# Editing a minibinder against a MerR family regulator

The target was a MerR family transcriptional regulator from Actinomycetota, possibly just one domain of the protein.

Target sequence: MSTDPLHPLDDPDHPVLTMSQAAELLGVQAAFLRSLDSGGVLSPHRSPGGHRRYSRAQLRIAARVRVLLDDGHPLSSAQVIVQLQDDLADAVADADAARQELRDHDSRSA

The starting design was an 86-residue minibinder.

Starting sequence: MSISEILDKIANFLKKYDDLSEEVQGIIKKFRKYEKNPDSSVEELIDFLIELFPFLQKYPPKIKSPSEQIYLQKLMLQFVKKIFKV

A model of the two together, with the target as the first chain:
């Protein structure tokens, strides 16, 4: 099990895809991915040769931006909306975890 | 800005869409209940948020104005952050 040479591919945050591979998988042009990089939505890892590497999680972000563009949002707005969606989801998850910890402590104090 | 002021702003924003469905009207009523209840605990407000979050995910696709969608999402983020810091 620990000798699996493909283990890094199981990590959705592991940057394994080239720009060409990511673009082909999403059915988009490489220029689209470059525009998301310039907008700060994606921060792809750079290989030692300076080439962009994308993770599966980053591809999912790009796909969500694509959906908003298809709905008629400008790219700049779509990038902001996706970032706010993620920030909100993270904040809600943090609040839920804090609530559960509070309930656990109140139960032990009783 | 207080949690009550944030809730009021969200409810007033959603009023523009209250003709969309009875779900919107029910959500506005819940916001007004929590706003009027001085005994609401942080835990109750978090419970409300967690129940509300899926419904608010439903609205952003229907709001075609990008600036309005961003405004609502920013208000929701402020609400969550106020509750979490308390």
């Amino acid at each position: 099990m620990s000798t699996d040479p493909l283990h890094p591919l199981d990590d959705p945050d592991h940057p394994v895809l080239t720009m060409s591979q990511a673009a082909e998988l999403l059915g988009v042009q490489a220029a689209f991915l470059r525009s998301l990089d310039s907008g700060g939505v994606l921060s792809p890892h750079r290989s030692p040769g300076g080439h962009r590497r994308y993770s599966r999680a980053q591809l999912r972000i790009a796909a969500r931006v694509r959906v908003l563009l298809d709905d008629g949002h400008p790219l700049s707005s779509a990038q902001v909306i996706v970032q706010l969606q993620d920030d909100l989801a993270d904040a809600v998850a943090d609040a839920d975890a804090a609530r559960q910890e509070l309930r656990d402590h109140d139960s032990r104090s009783a | 800005m207080s949690i009550s002021e944030i809730l009021d702003k969200i409810a007033n924003f959603l009023k523009k869409y209250d003709d969309l469905s009875e779900e919107v009207q029910g959500i506005i009523k819940k916001f007004r209940k929590y706003e009027k209840n001085p005994d609401s605990s942080v835990e109750e407000l978090i419970d409300f948020l967690i129940e509300l979050f899926p419904f608010l995910q439903k609205y952003p696709p229907k709001i075609k104005s990008p600036s309005e969608q961003i405004y609502l999402q920013k208000l929701m983020l402020q609400f969550v952050k106020k509750i979490f810091k308390v």

The site lay mostly along a helical stretch of the target. His73 and Pro74 sit in a loop, followed by a run rich in nonpolar residues, including Ile81, Leu84, Leu88, Val92 and Ala95. Charged residues such as Arg99, Arg103 and Asp106 mark the far end.

All structures and binding changes here were predicted, not measured. Each variant was built on the running best and compared with it. Changes always refer to the binder, and target residues are labelled as such.

## Leu77Arg

With Leu77Arg, the binder was predicted to bind less strongly. This change put a long, charged side chain in place of a nonpolar one in helix 4. Neither version could be placed reliably on the target, so contacts could not explain the result. The starting design remained the running best.

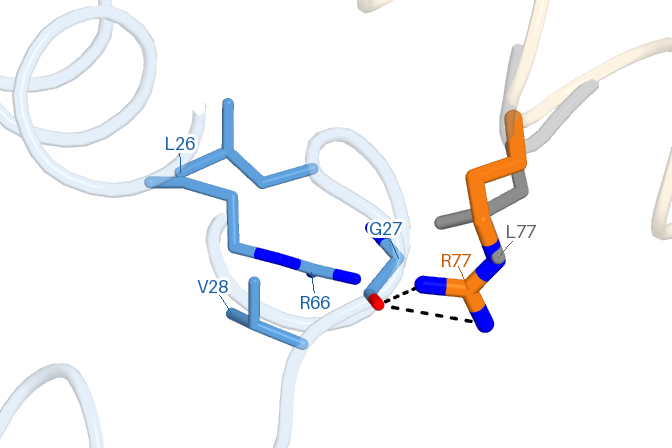
Leu77Arg near target Leu26, Gly27, Val28 and Arg66, with the old binder laid onto the new pose, the old side chain gray, the new one orange and target residues blue. These views use one predicted model apiece and draw its polar contacts as dashes; the text counts only contacts that most of the models share.

## Pro66Ser

The expectation was that Pro66Ser strengthened binding. The binder now settled into a definite position, with Ser66, early in helix 4, hydrogen bonding to target His73. Proline has no hydroxyl to offer, so this polar link may have helped locate the helix, though freeing the backbone from proline's ring could also have mattered. This became the running best.

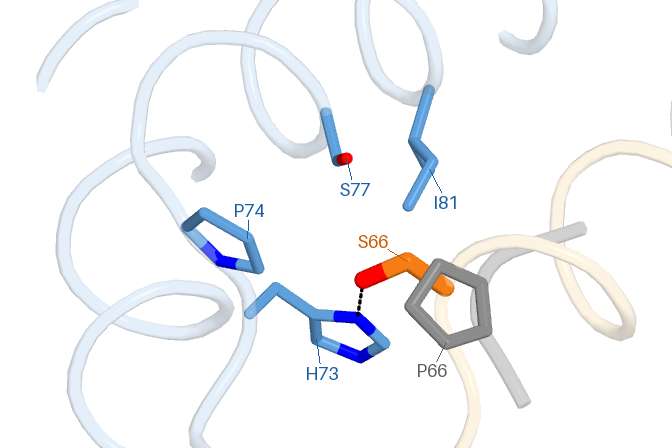
Pro66Ser beside target His73, Pro74, Ser77 and Ile81.

## Met76Gly

Put simply, Met76Gly made the modelled binder stick far less tightly. Met76, in helix 4, had rested against target Leu88, and with glycine there the binder no longer had a dependable pose. Glycine offers no side chain for packing and tends to destabilize helices, and either could explain the loss. Methionine stayed.

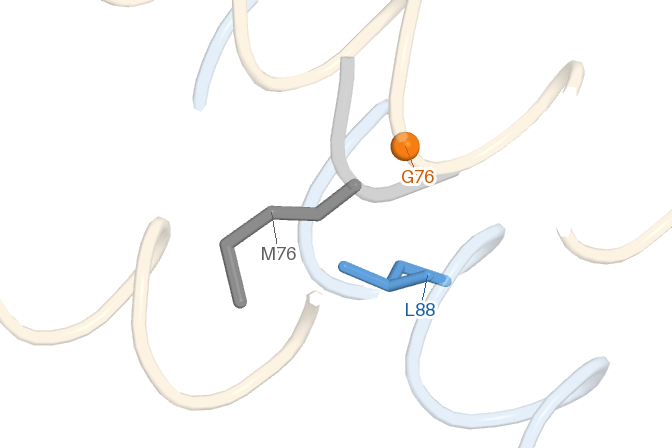
Met76Gly beside target Leu88.

## Ile46Leu

Once edited by Ile46Leu, the binder was computed to bind more strongly. In helix 3, Ile46 had touched target Ala95 and Arg99. Leucine kept both and reached target Ala98, which the binder's Phe84 now met too. Leucine branches farther from the backbone than isoleucine, which probably suited this shallow, alanine-lined surface. The change was carried forward.

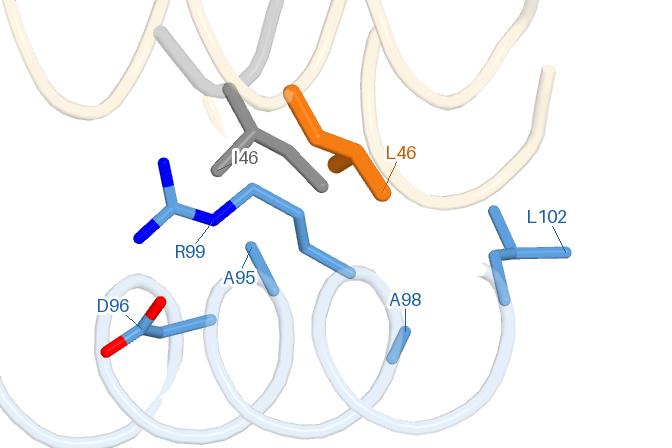
Ile46Leu near target Ala95, Ala98, Arg99 and Leu102.

## Glu43Phe

The prediction was that Glu43Phe weakened binding. Glu43, in helix 3, had formed a salt bridge with target Arg103, despite lying near the like-charged target Asp106. Phenylalanine lay against target Leu102 and Arg103 but could not pair charges. The binder's Gln73 also lost its hydrogen bond to the backbone of target Gln85. The salt bridge seemed worth more than the added nonpolar surface, and glutamate stayed.

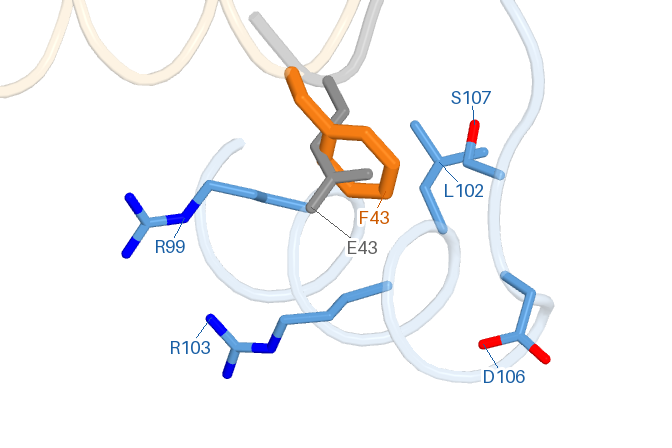
Glu43Phe near target Leu102, Arg103 and Asp106.

## Val42Lys, Gln69Arg and Met76Ala

Together, Val42Lys, Gln69Arg and Met76Ala made the binder stick more tightly in the prediction. Lys42, in helix 3, touched target Leu102 as valine had. In helix 4, Arg69 stayed against target Ile81 but gave up glutamine's hydrogen bond to target His73, while Ala76 still reached target Leu88.

The binder's Gln73 moved its hydrogen bond from the backbone of target Gln85 to that of Ile81, and the binder's Ile70 left target Leu84. That suggested a small reseating of helix 4, but no single change could be credited. All three entered the running best.

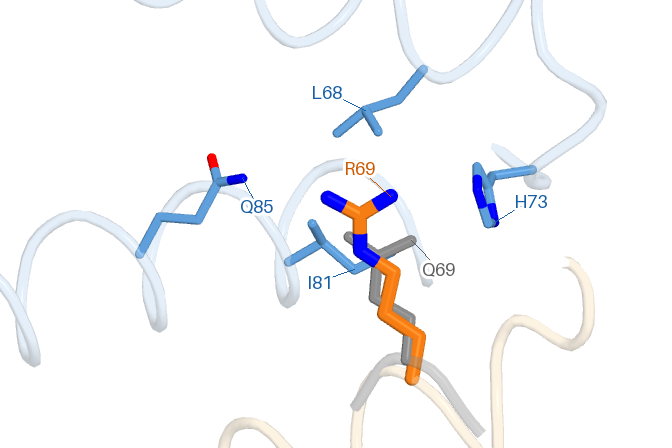
Gln69Arg near target Leu68, His73, Ile81 and Gln85.

## Leu49Phe

With Leu49Phe, the binder was expected to bind about as strongly as before. Leu49, in helix 3, had only grazed target Ala95, whereas the ring reached target Leu88, Ala91 and Val92. Other packing appeared too, including the binder's Ile50 on target Ala95. However, the binder's Val80 lost target Leu88 and Val92, and its Gln73 lost the backbone hydrogen bond. The ring apparently took over surface that was already covered, and it was not kept.

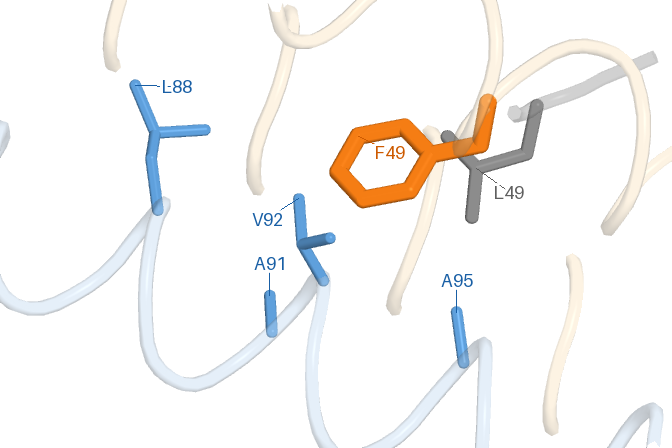
Leu49Phe near target Leu88, Ala91, Val92 and Ala95.

## Leu56Val

The forecast was that Leu56Val weakened binding. Both side chains merely brushed target Leu88 from helix 3, so the contacts did not explain it. Valine is shorter and less comfortable in a helix, and may have supported the binder's own fold less well. Leucine stayed.

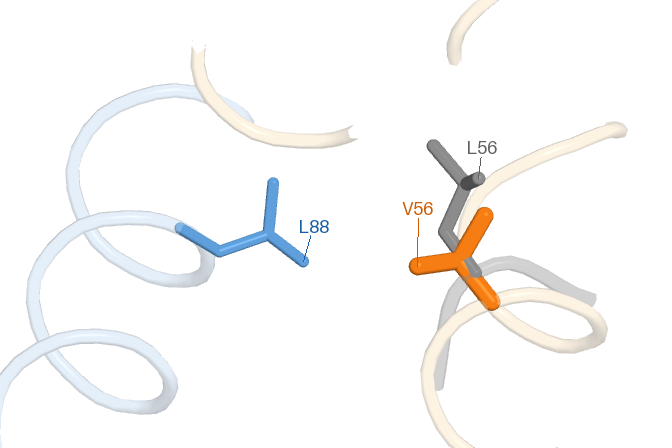
Leu56Val beside target Leu88.

## Phe53Leu

In short, Phe53Leu left the modelled binder sticking much as before. Phe53, in helix 3, had covered target Leu88 and Val92, while leucine only skimmed Val92. The binder's Glu43 and Asp47 also lost their salt bridges to target Arg103, and its Leu46 left target Ala95. Why these losses cost so little was unclear, but the ring seemed dispensable. The running best was unchanged.

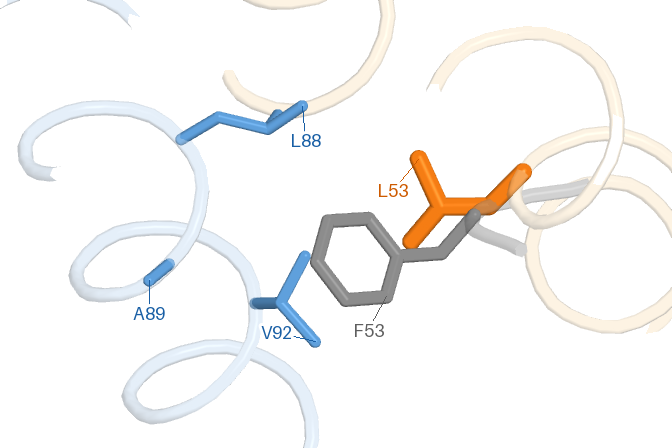
Phe53Leu near target Leu88, Ala89 and Val92.

## Leu46Tyr and Arg69Lys

Edited by Leu46Tyr and Arg69Lys, the binder was predicted to bind less strongly. Tyr46 kept target Arg99 but lost Ala95 and Ala98. Lys69 kept target Ile81 and added His73. Elsewhere, the binder's Ile70 regained target Leu84, while its Val80 left target Val92 and its Phe84 left target Asp94. Tyrosine may have been too bulky to settle against the alanines, though the pair could not be separated. Neither change was kept.

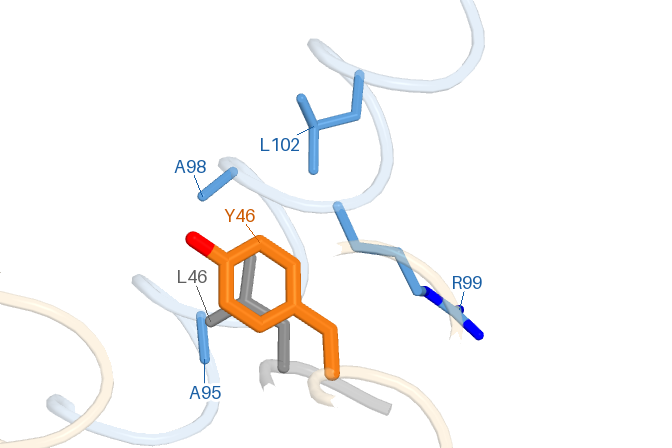
Leu46Tyr near target Ala95, Ala98, Arg99 and Leu102.

## Ile63Phe and Val80Leu

The calculation suggested that Ile63Phe with Val80Leu weakened binding greatly. In a loop, Ile63 had lightly touched target His73, and phenylalanine found no lasting partner. In helix 4, Val80 had nestled among target Leu88, Ala91 and Val92, but leucine kept only Ala91. The binder's Gln73 lost its backbone hydrogen bond as well. The longer side chain at 80 may have propped the helices apart, although the loop change could share the blame. Both were dropped.

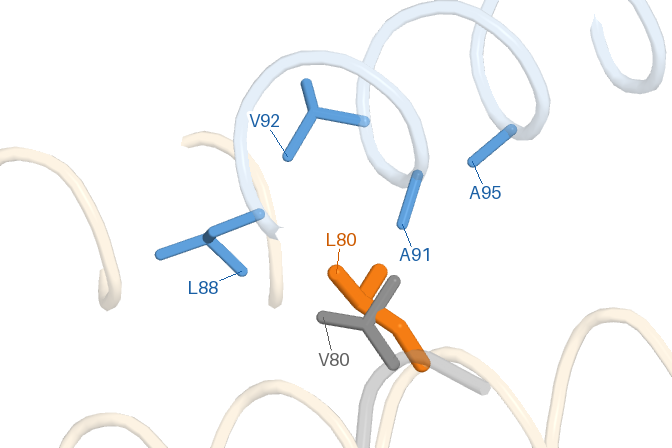
Val80Leu near target Leu88, Ala91, Val92 and Ala95.

## Ala76Lys

Put plainly, Ala76Lys made the binder stick far less tightly in the model. Alanine had sat against target Leu88, and with lysine the binder could no longer be placed with confidence. Burying a charge against leucine is costly. Since methionine and alanine had both held this contact and glycine had not, the position appeared to need a nonpolar, helix-friendly side chain. Alanine stayed.

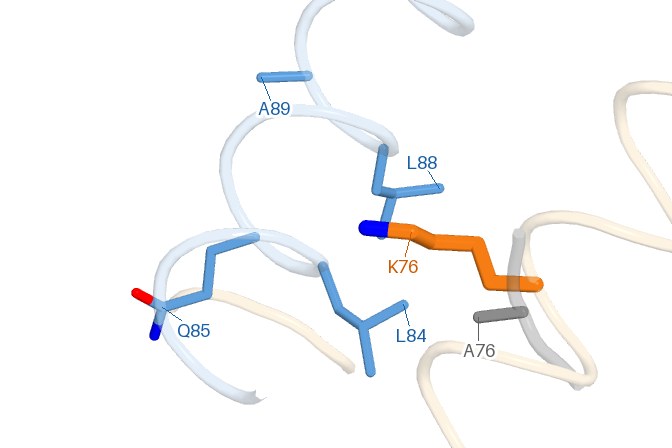
Ala76Lys, with the variant laid onto the earlier design's pose, near target Leu84, Gln85, Leu88 and Ala89.

## Leu46Met, Ile63Pro and Phe84His

With Leu46Met, Ile63Pro and Phe84His, the binder was computed to bind less strongly. Met46 held target Ala95 and Arg99 but lost Ala98. Pro63 grazed target His73, as isoleucine had. In the loop after helix 4, Phe84 had covered target Asp94, Ala95 and Ala98, whereas the smaller, more polar histidine kept only Ala95.

The binder's Leu49 gained target Val92, and its Gln57 hydrogen bonded to the backbone of target Gln85. Uncovering target Ala98 may have outweighed those gains, but no change was isolated. None was kept.

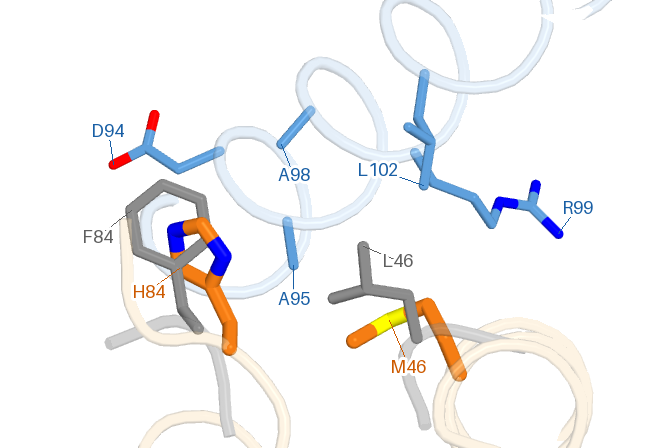
Leu46Met and Phe84His near target Asp94, Ala95, Ala98 and Arg99.

## Ile50Phe and Phe53Val

The expectation was that Ile50Phe with Phe53Val strengthened binding. Ile50 had touched target Asp96 and Arg99, while Phe50 lay on Ala95 and Arg99. Val53 kept target Val92 and gave up Leu88, which the binder's Gln57 picked up. The binder's Leu46 left target Ala95, and its Phe84 left target Asp94.

In effect, the ring moved one turn along helix 3. It may have fitted better over a small alanine and the flat face of an arginine, though only the pair was tested. This became the running best.

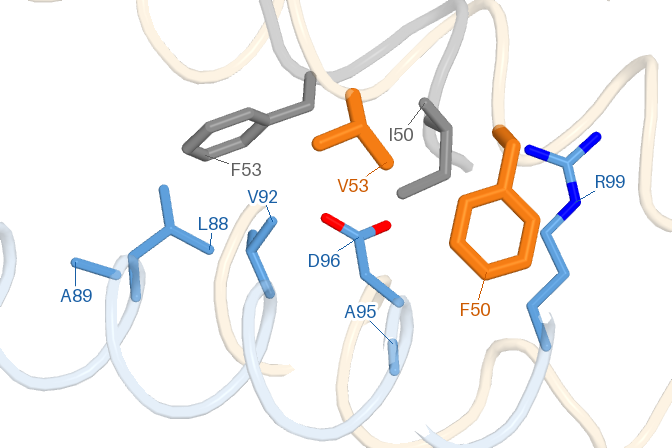
Ile50Phe and Phe53Val near target Leu88, Val92, Ala95, Asp96 and Arg99.

## Gln73Leu

Simply put, Gln73Leu left the binder's predicted grip about the same. Gln73, in helix 4, had hydrogen bonded to the backbone of target Ile81 and touched target Leu84. Leucine traded that bond for packing across target Ile81, Leu84 and Gln85. The binder's Arg69 gained a hydrogen bond to target His73, and its Gln57 shifted from target Leu88 to Val92. Gains and losses seemed to cancel, and glutamine stayed.

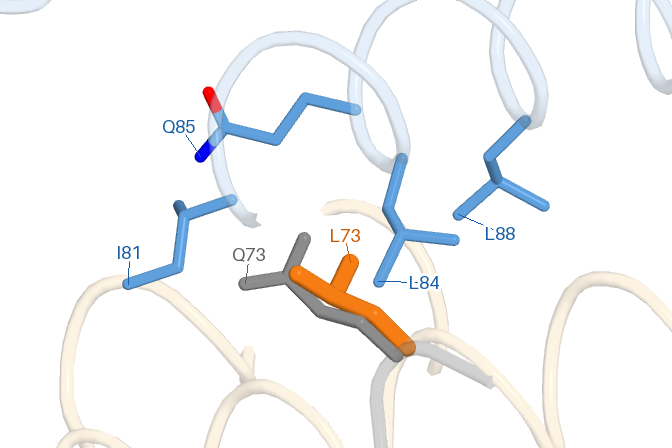
Gln73Leu near target Ile81, Leu84, Gln85 and Leu88.

## Tyr17Val, Gln73Leu and Leu77Ile

Edited by Tyr17Val, Gln73Leu and Leu77Ile, the binder was predicted to bind less strongly. Loop position 17 had no lasting target contact either way. Leu73 touched target Leu84 and Gln85, without the hydrogen bond to Ile81. Ile77 kept leucine's contact with target Asp87 and added Leu84 and Leu88. The binder's Ile70 and Lys81 gained packing too, but its Val80 lost target Leu88.

Because Gln73Leu alone had been roughly neutral, the other changes, or the combination, were the likelier cause. Isoleucine may have crowded the binder's Val80, or losing tyrosine may have loosened the fold. None was kept.

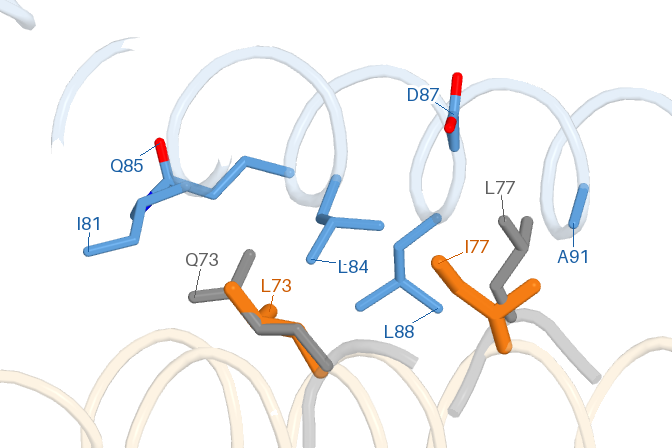
Gln73Leu and Leu77Ile near target Ile81, Leu84, Gln85, Asp87 and Leu88.

## The final design

The overall best carried Val42Lys, Ile46Leu, Ile50Phe, Phe53Val, Pro66Ser, Gln69Arg and Met76Ala. It was predicted to bind far better than the start, with a confidently modelled interface.

Final sequence: MSISEILDKIANFLKKYDDLSEEVQGIIKKFRKYEKNPDSSKEELLDFLFELVPFLQKYPPKIKSSSERIYLQKLALQFVKKIFKV

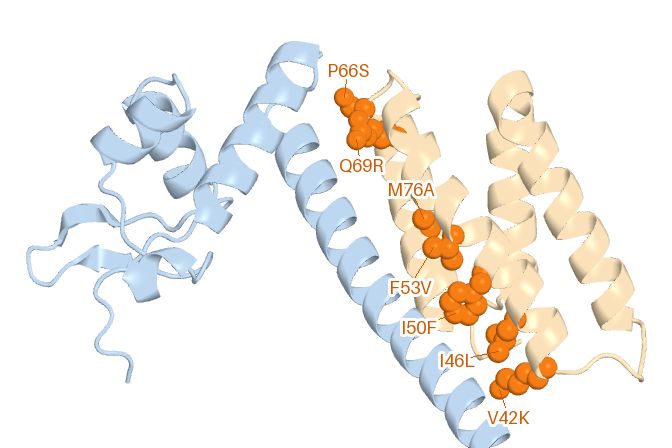
The whole final complex, with the target pale blue, the binder pale orange and side chains that differ from the start as orange spheres.

## What this target wants

The predictions favored a binder that laid helices 3 and 4 along the target's nonpolar stripe. At the centre, they favored compact nonpolar side chains: Ala76 against target Leu88, Val80 among target Leu88, Ala91 and Val92, and Val53 on target Val92. Around target Ala95, Ala98 and Arg99, they favored leucine at binder position 46 and rings at 50 and 84, although the evidence for the rings came from combined changes.

Polar contacts framed this packing. At one end, the binder's Ser66 hydrogen bonded to target His73, with Arg69 and Ile70 resting on target Ile81 and position 73 accepting glutamine or leucine. At the other, acidic side chains suited the target's arginines, with the binder's Glu43 pairing with Arg103 and its Asp47 with Arg99 and Arg103.

The predictions argued most strongly against glycine or lysine at binder position 76, and against enlarging 63 and 80 together. They also disfavored proline at 66, phenylalanine at 43, valine at 56 and arginine at 77. Extra contact offered no predicted gain when it came at the expense of a neighbour's hold on the target.